User: The target is single-stranded DNA-binding protein from Allomuricauda.

Target sequence: MSNFRNHVQLIGNIGDEPKVTDLESGKKVCRFPLATNEYYKNAKGQKVQDTDWHNIVAWGKTAEIIEKYTHKGSEIGIIGKLKTRTYEGHDGNQRYVTEIVADEVLLLGNKTNGNQKVQSNSDKPKENGPKADENTAKTGTKDDDANTAKDSKTNG

Starting minibinder: GPGESDAEINRKFMERYRAVNRQYDSMKEYAKKQGDYSAKAKKQIYNYAVDRRNEVMEDYRRRKARQ

Every structure and binding outcome here comes from computation rather than experiment.

In the first round, is N21D+Y46E predicted to strengthen the binder's hold? Its Asn21 hydrogen-bonds to target Asp16, while its Tyr46 lies against target Thr21, Leu23, Val29 and Arg31, hydrogen-bonding to the last.

Reply: No, predicted binding weakens, so the start remains the working design. Glu46 pairs with target Arg31 and hydrogen-bonds to Thr21, but Asp21 puts a negative charge beside target Asp16. Repulsion may contribute, though the edits' effects cannot be separated.

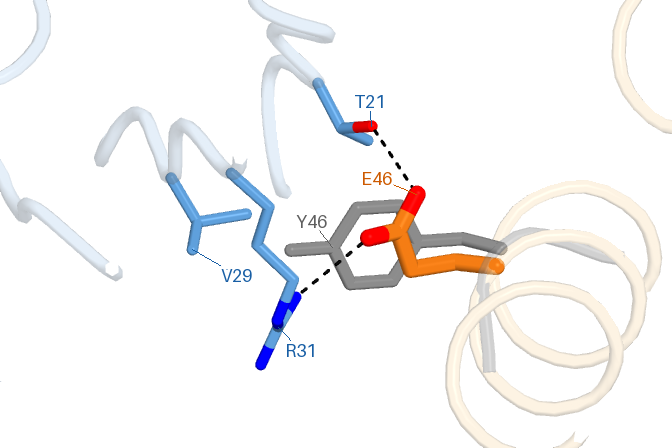
Y46E near target Thr21, Val29 and Arg31, with the old side chain gray, the new one orange and target residues blue. These views use one predicted model apiece and draw its polar contacts as dashes; the discussion ignores those that don't recur across predictions.

User: Lys64 makes a salt bridge with target Asp50 and a hydrogen bond to Thr51's backbone. With K64Y, do we lose predicted affinity?

Reply: Yes, it falls sharply, and no reliable binding arrangement emerges. Tyrosine cannot supply the positive charge that probably anchors this end of the second helix.

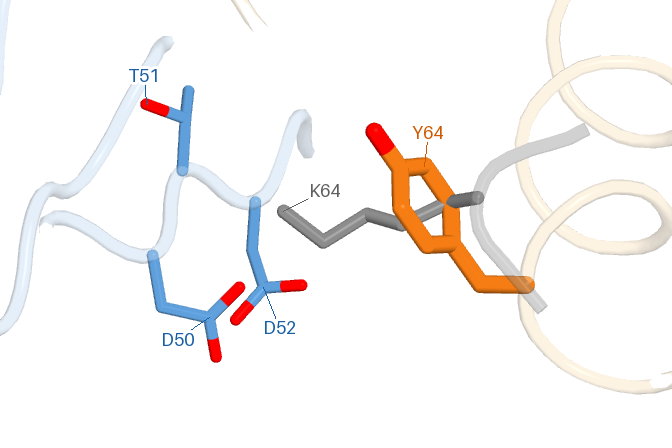
K64Y near target Asp50, Thr51 and Asp52.

User: Phe13 rests on target Pro33 and Trp53. Should F13M bind worse than the working design?

Reply: No, about the same in the prediction, and it is not adopted. Met13 keeps only Trp53, but the binder shifts and its Glu55 reaches target Tyr87 and His90, perhaps compensating.

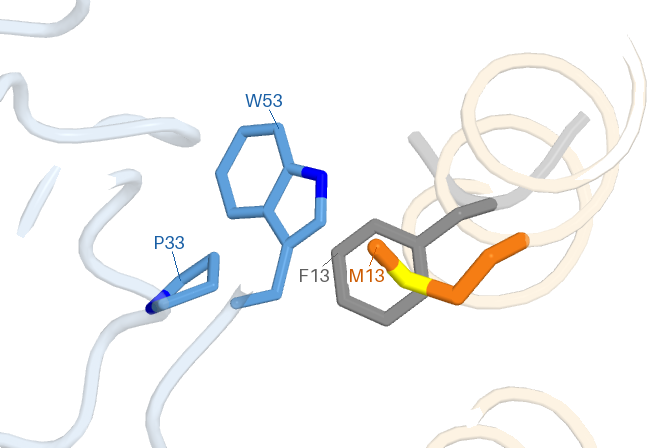
F13M near target Pro33 and Trp53.

User: Asn10 touches target Thr51 and hydrogen-bonds to Trp53. Gain, loss or no change from N10R?

Reply: A large predicted loss. Arg10 finds no lasting partner and the binder sits differently, suggesting that arginine is too long for this spot.

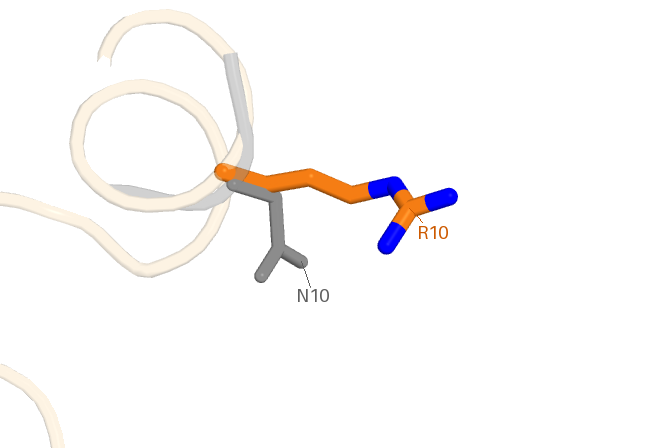
Close-up of the binder's N10R edit.

User: Tyr17 leans on target Pro33. Is Y17W likely to harm binding?

Reply: No, it is predicted to be neutral, so tyrosine stays. The larger ring keeps target Pro33 and adds Asp16 and Phe32 as the binder shifts. There seems to be room for it, but no reward.

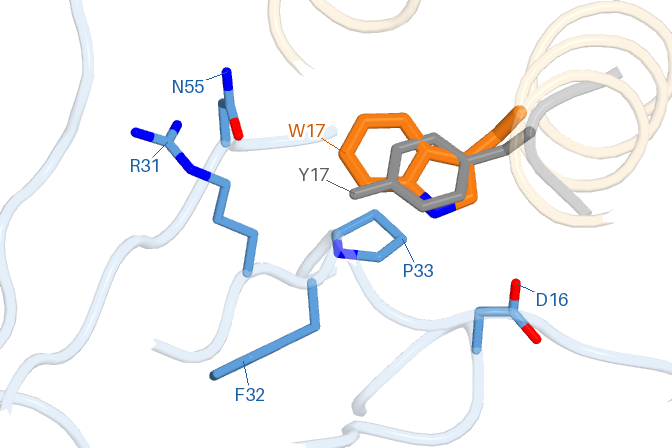
Y17W near target Asp16, Phe32 and Pro33.

User: Lys42 hydrogen-bonds to the backbone of target Asp22, while Glu58 has no regular partner. Would you expect K42P+E58V to help?

Reply: No, it should hinder engagement. Neither new residue holds onto the target. Proline removes the hydrogen bond and could distort the helix, though valine may share the blame.

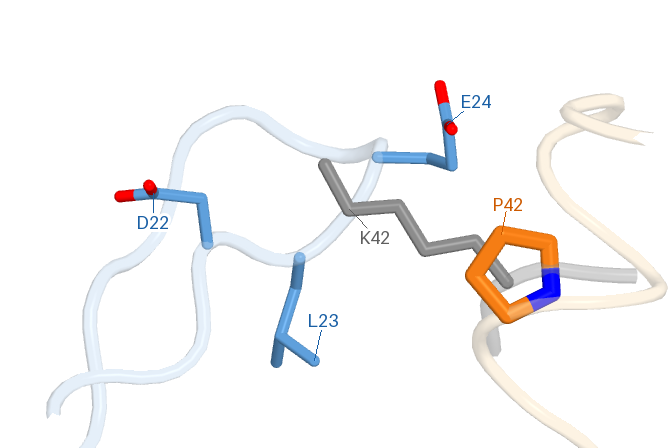
K42P near target Asp22, Leu23 and Glu24.

User: Does Y17V+R18H strengthen binding? Tyr17 contacts target Pro33, and Arg18, though near target Lys72, bonds to Gly15's backbone and forms a salt bridge with Asp16.

Reply: No, predicted binding gets much weaker. Both replacements merely graze the target. Losing ring packing and a salt bridge together probably loosens the first helix.

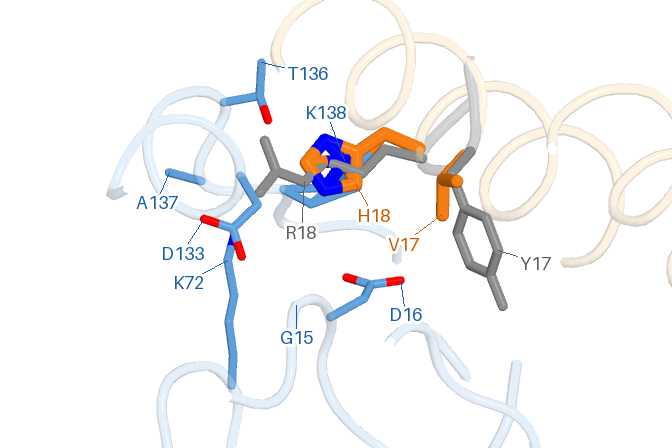
Y17V+R18H near target Gly15, Asp16 and Lys72.

User: With K42E+E55K, do we lose affinity? Lys42 has its bond to target Asp22, and Glu55 only brushes target His90.

Reply: Yes, predicted affinity drops steeply. Lys55 has no stable contact. Glu42 touches target Leu23 and bonds to Glu24's backbone, but faces that residue's negative charge. This acidic patch may repel it, although two charges change at once.

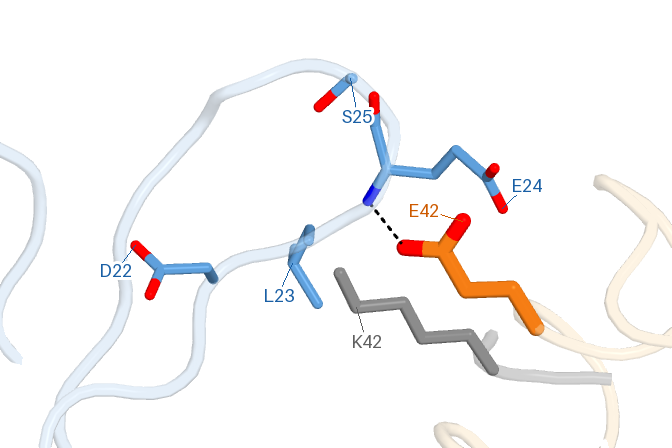
K42E near target Asp22, Leu23 and Glu24.

User: Should K42D+K64M bind worse than the working design? It replaces the lysines that reach target Asp22, Asp50 and Thr51.

Reply: Yes, far worse by prediction, with no dependable placement on the target. Both ends of the second helix lose a positive charge near acidic target residues, and either loss could matter.

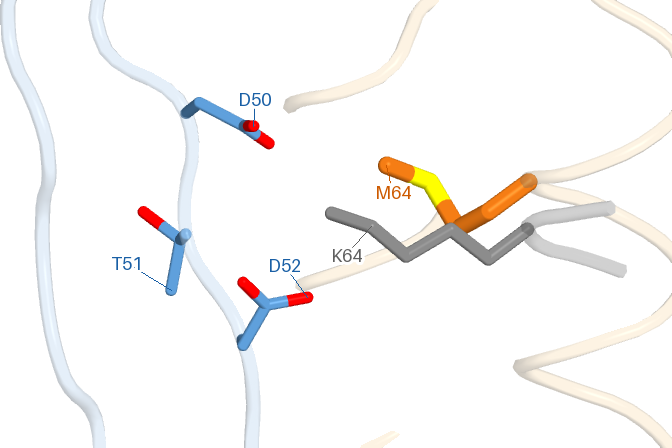
K64M near target Asp50, Thr51 and Asp52.

User: Met57 nestles against target Trp53, His54 and Asn55. Gain, loss or no change from M57Q?

Reply: A large predicted loss. Gln57 only skims those residues, and the binder shifts. Its polar amide probably suits this surface less than methionine's flexible, hydrophobic side chain.

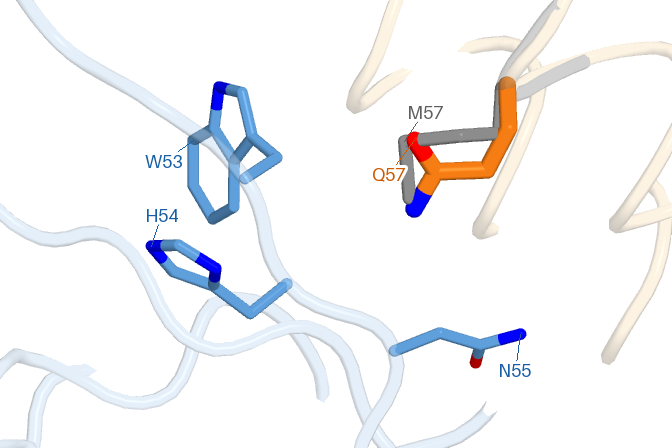
M57Q near target Trp53, His54 and Asn55.

User: Is Y17F likely to be harmful, given Tyr17's contact with target Pro33?

Reply: Yes, very harmful in the prediction. Phe17 still meets Pro33, but the binder moves, its Lys42 losing target Asp22 and its Met57 losing target Trp53. Tyrosine and the tolerated tryptophan can both donate hydrogen bonds, yet the contacts do not explain so large a drop.

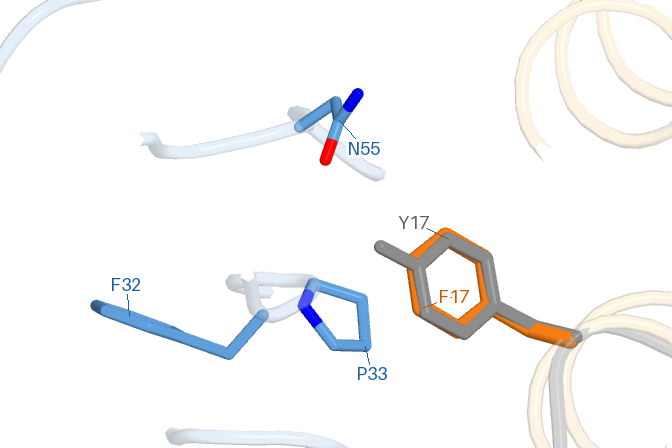
Y17F near target Phe32, Pro33 and Asn55.

User: Asp51 sits against target Tyr87. Would you expect D51M to help?

Reply: No, it should hinder engagement severely, and no credible complex is predicted. A short, charged side chain may suit this spot, though that one contact hardly explains the result.

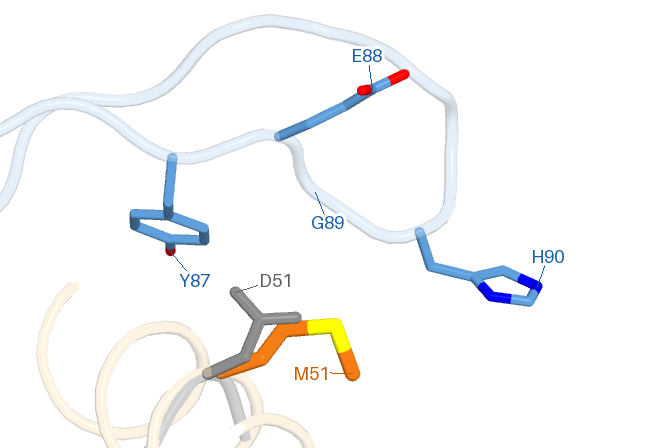
D51M near target Tyr87, Gly89 and His90.

User: Asp25 forms a salt bridge with target Lys19. Does D25T strengthen the hold?

Reply: No, predicted binding weakens. Thr25 makes no persistent contact and the binder settles differently, suggesting that the charge pair helps position it.

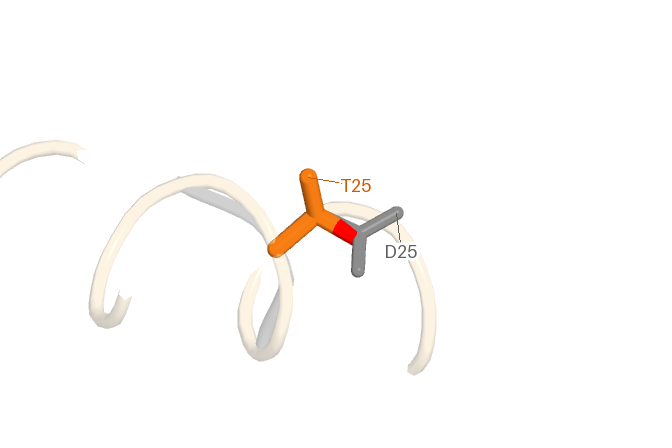
Close-up of the binder's D25T edit.

User: Asp6 lightly touches target Gln49 and Thr51, and Lys64 holds target Asp50 and Thr51. With D6Y+K64N, do we lose affinity?

Reply: Yes, predicted affinity plunges, and the binder's position becomes uncertain. Tyr6 may contribute, but every variant lacking Lys64 fares this way, pointing to its salt bridge.

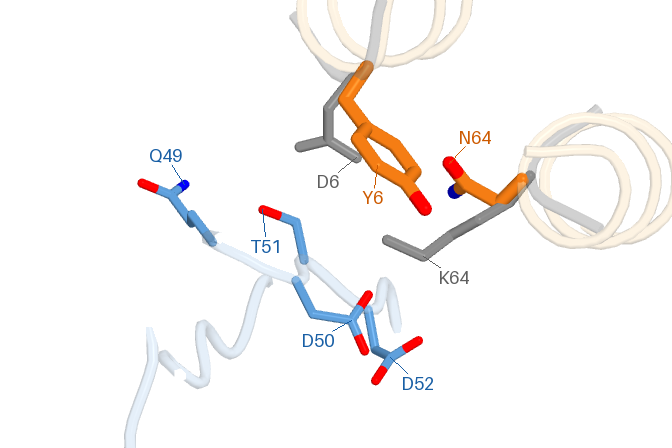
D6Y+K64N near target Gln49, Asp50 and Thr51.

User: Should N10S bind worse than the working design, where Asn10 meets target Thr51 and hydrogen-bonds to Trp53?

Reply: No, it is predicted to bind better and becomes the working design. Ser10 keeps the bond to target Trp53, and binder Asp6 gains one to target Thr51's backbone. A small side chain may let the helix settle here, where arginine apparently cannot fit.

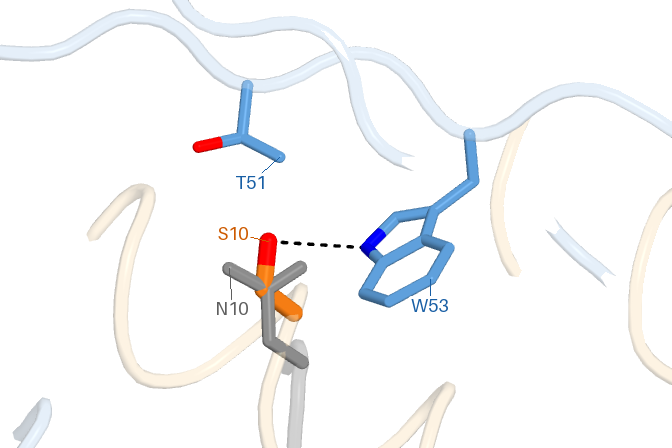
N10S near target Thr51 and Trp53.

User: Met14 presses on target Trp53, while Ala41 has no consistent contact. Gain, loss or no change from M14L+A41E?

Reply: A large predicted loss, with no trustworthy arrangement, so the N10S design stays. Branched leucine may fit against the target's tryptophan poorly, but the added charge could also be responsible.

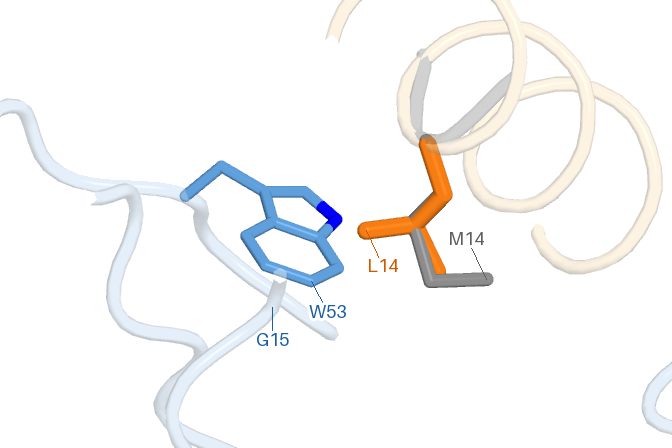
M14L near target Gly15 and Trp53.

User: Ala39 just reaches target Glu24, and Arg53 just reaches target Arg31. Is A39Y+R53W likely to be harmful?

Reply: No, it is predicted to be beneficial, and both edits join the working design. Tyr39 covers target Leu23 and Glu24, and the binder's new Trp53 lies along target Lys19 and Arg31. The binder shifts, its Tyr17 bonding to target Asn55 and its Tyr46 leaving target Thr21. Rings can pack on the carbon stems of charged side chains, which may explain the gain, though neither edit is isolated.

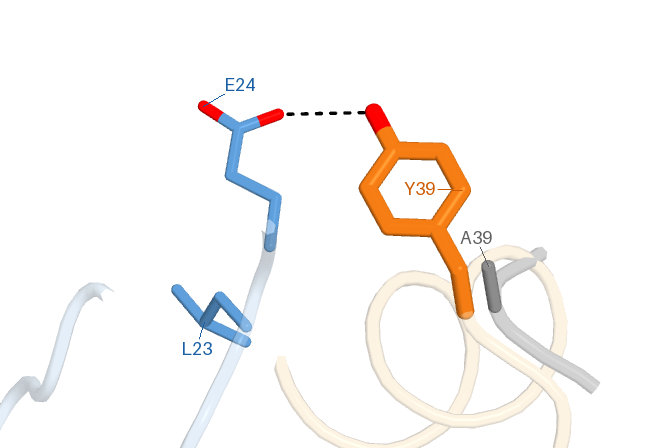
A39Y near target Leu23 and Glu24.

User: Ala7 has no regular contact with the target. Would you expect A7L to help?

Reply: No, predicted engagement seems unaffected, and alanine stays. Leu7 finds no lasting partner either, so its bulk presumably goes unused.

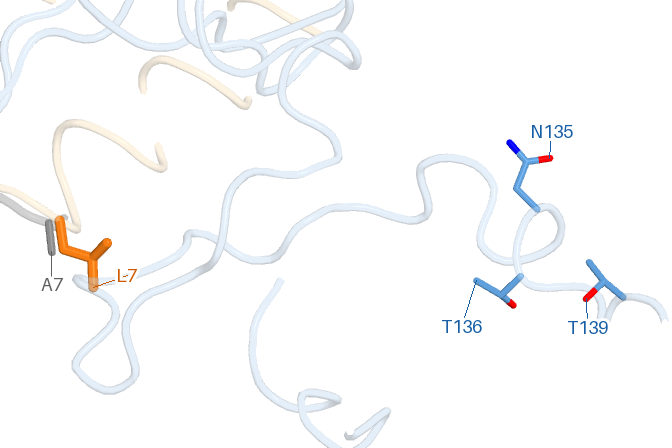
A7L near target Asn135, Thr136 and Thr139.

User: Tyr46 now contacts target Leu23, Val29 and Arg31, hydrogen-bonding to the last. Does Y46E alone strengthen binding?

Reply: Yes, predicted binding strengthens, and the edit is kept. Glu46 retains target Leu23 and forms a salt bridge with Arg31, while binder Lys28 gains hydrogen bonds to target Thr21 and Val20's backbone. The charge pair probably helps. The first round's loss could reflect N21D or the different surroundings, which then lacked Tyr39 and the binder's Trp53.

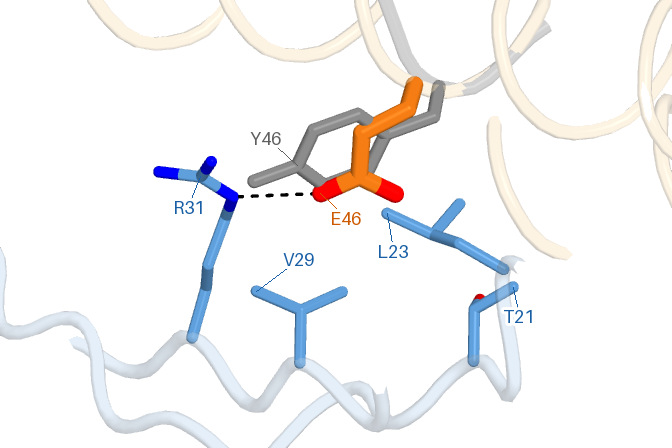
Y46E near target Thr21, Leu23, Val29 and Arg31.

User: Which design is best overall?

Reply: The one carrying N10S+A39Y+Y46E+R53W, with a confidently modelled interface and far better predicted binding than the start.

Final sequence: GPGESDAEISRKFMERYRAVNRQYDSMKEYAKKQGDYSYKAKKQIENYAVDRWNEVMEDYRRRKARQ

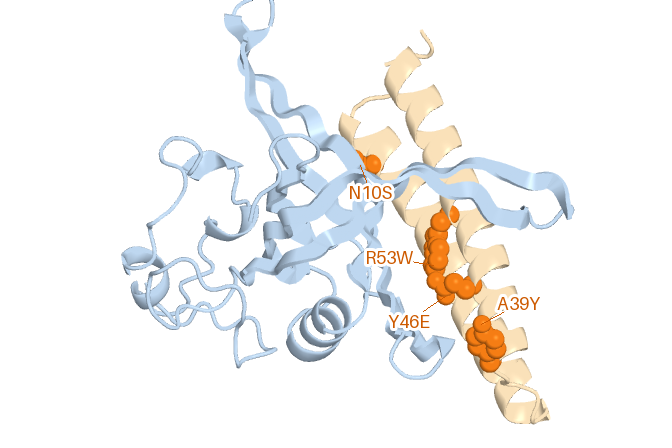
The final complex, with the target pale blue, the binder pale orange and side chains that differ from the start as orange spheres.

User: What does this target want from a binder?

Reply: The predictions favor hydrophobic packing around target Pro33 and Trp53 through Asn55, supplied by binder Phe13, Met14, Tyr17 and Met57, with a small hydrogen-bonding residue at 10. Methionine at 13 and tryptophan at 17 are tolerated. Aromatics at binder 39 and 53, tested only together, cover target Leu23, Glu24, Lys19 and Arg31.

They also favor matched charges: binder Lys64 with target Asp50, binder Asp25 with target Lys19 and, in the final setting, binder Glu46 with target Arg31. Binder Asp51 ends up bonded to target Tyr87, His90 and Arg95. Keeping binder Arg18 and Asn21 by target Asp16, and binder Lys42 by target Asp22, looks prudent, though that evidence comes from paired edits.

The predictions argue against arginine at binder position 10, phenylalanine at 17, methionine at 51, glutamine at 57, removing the charges at 25 or 64 and, less certainly, placing acids beside the target's own.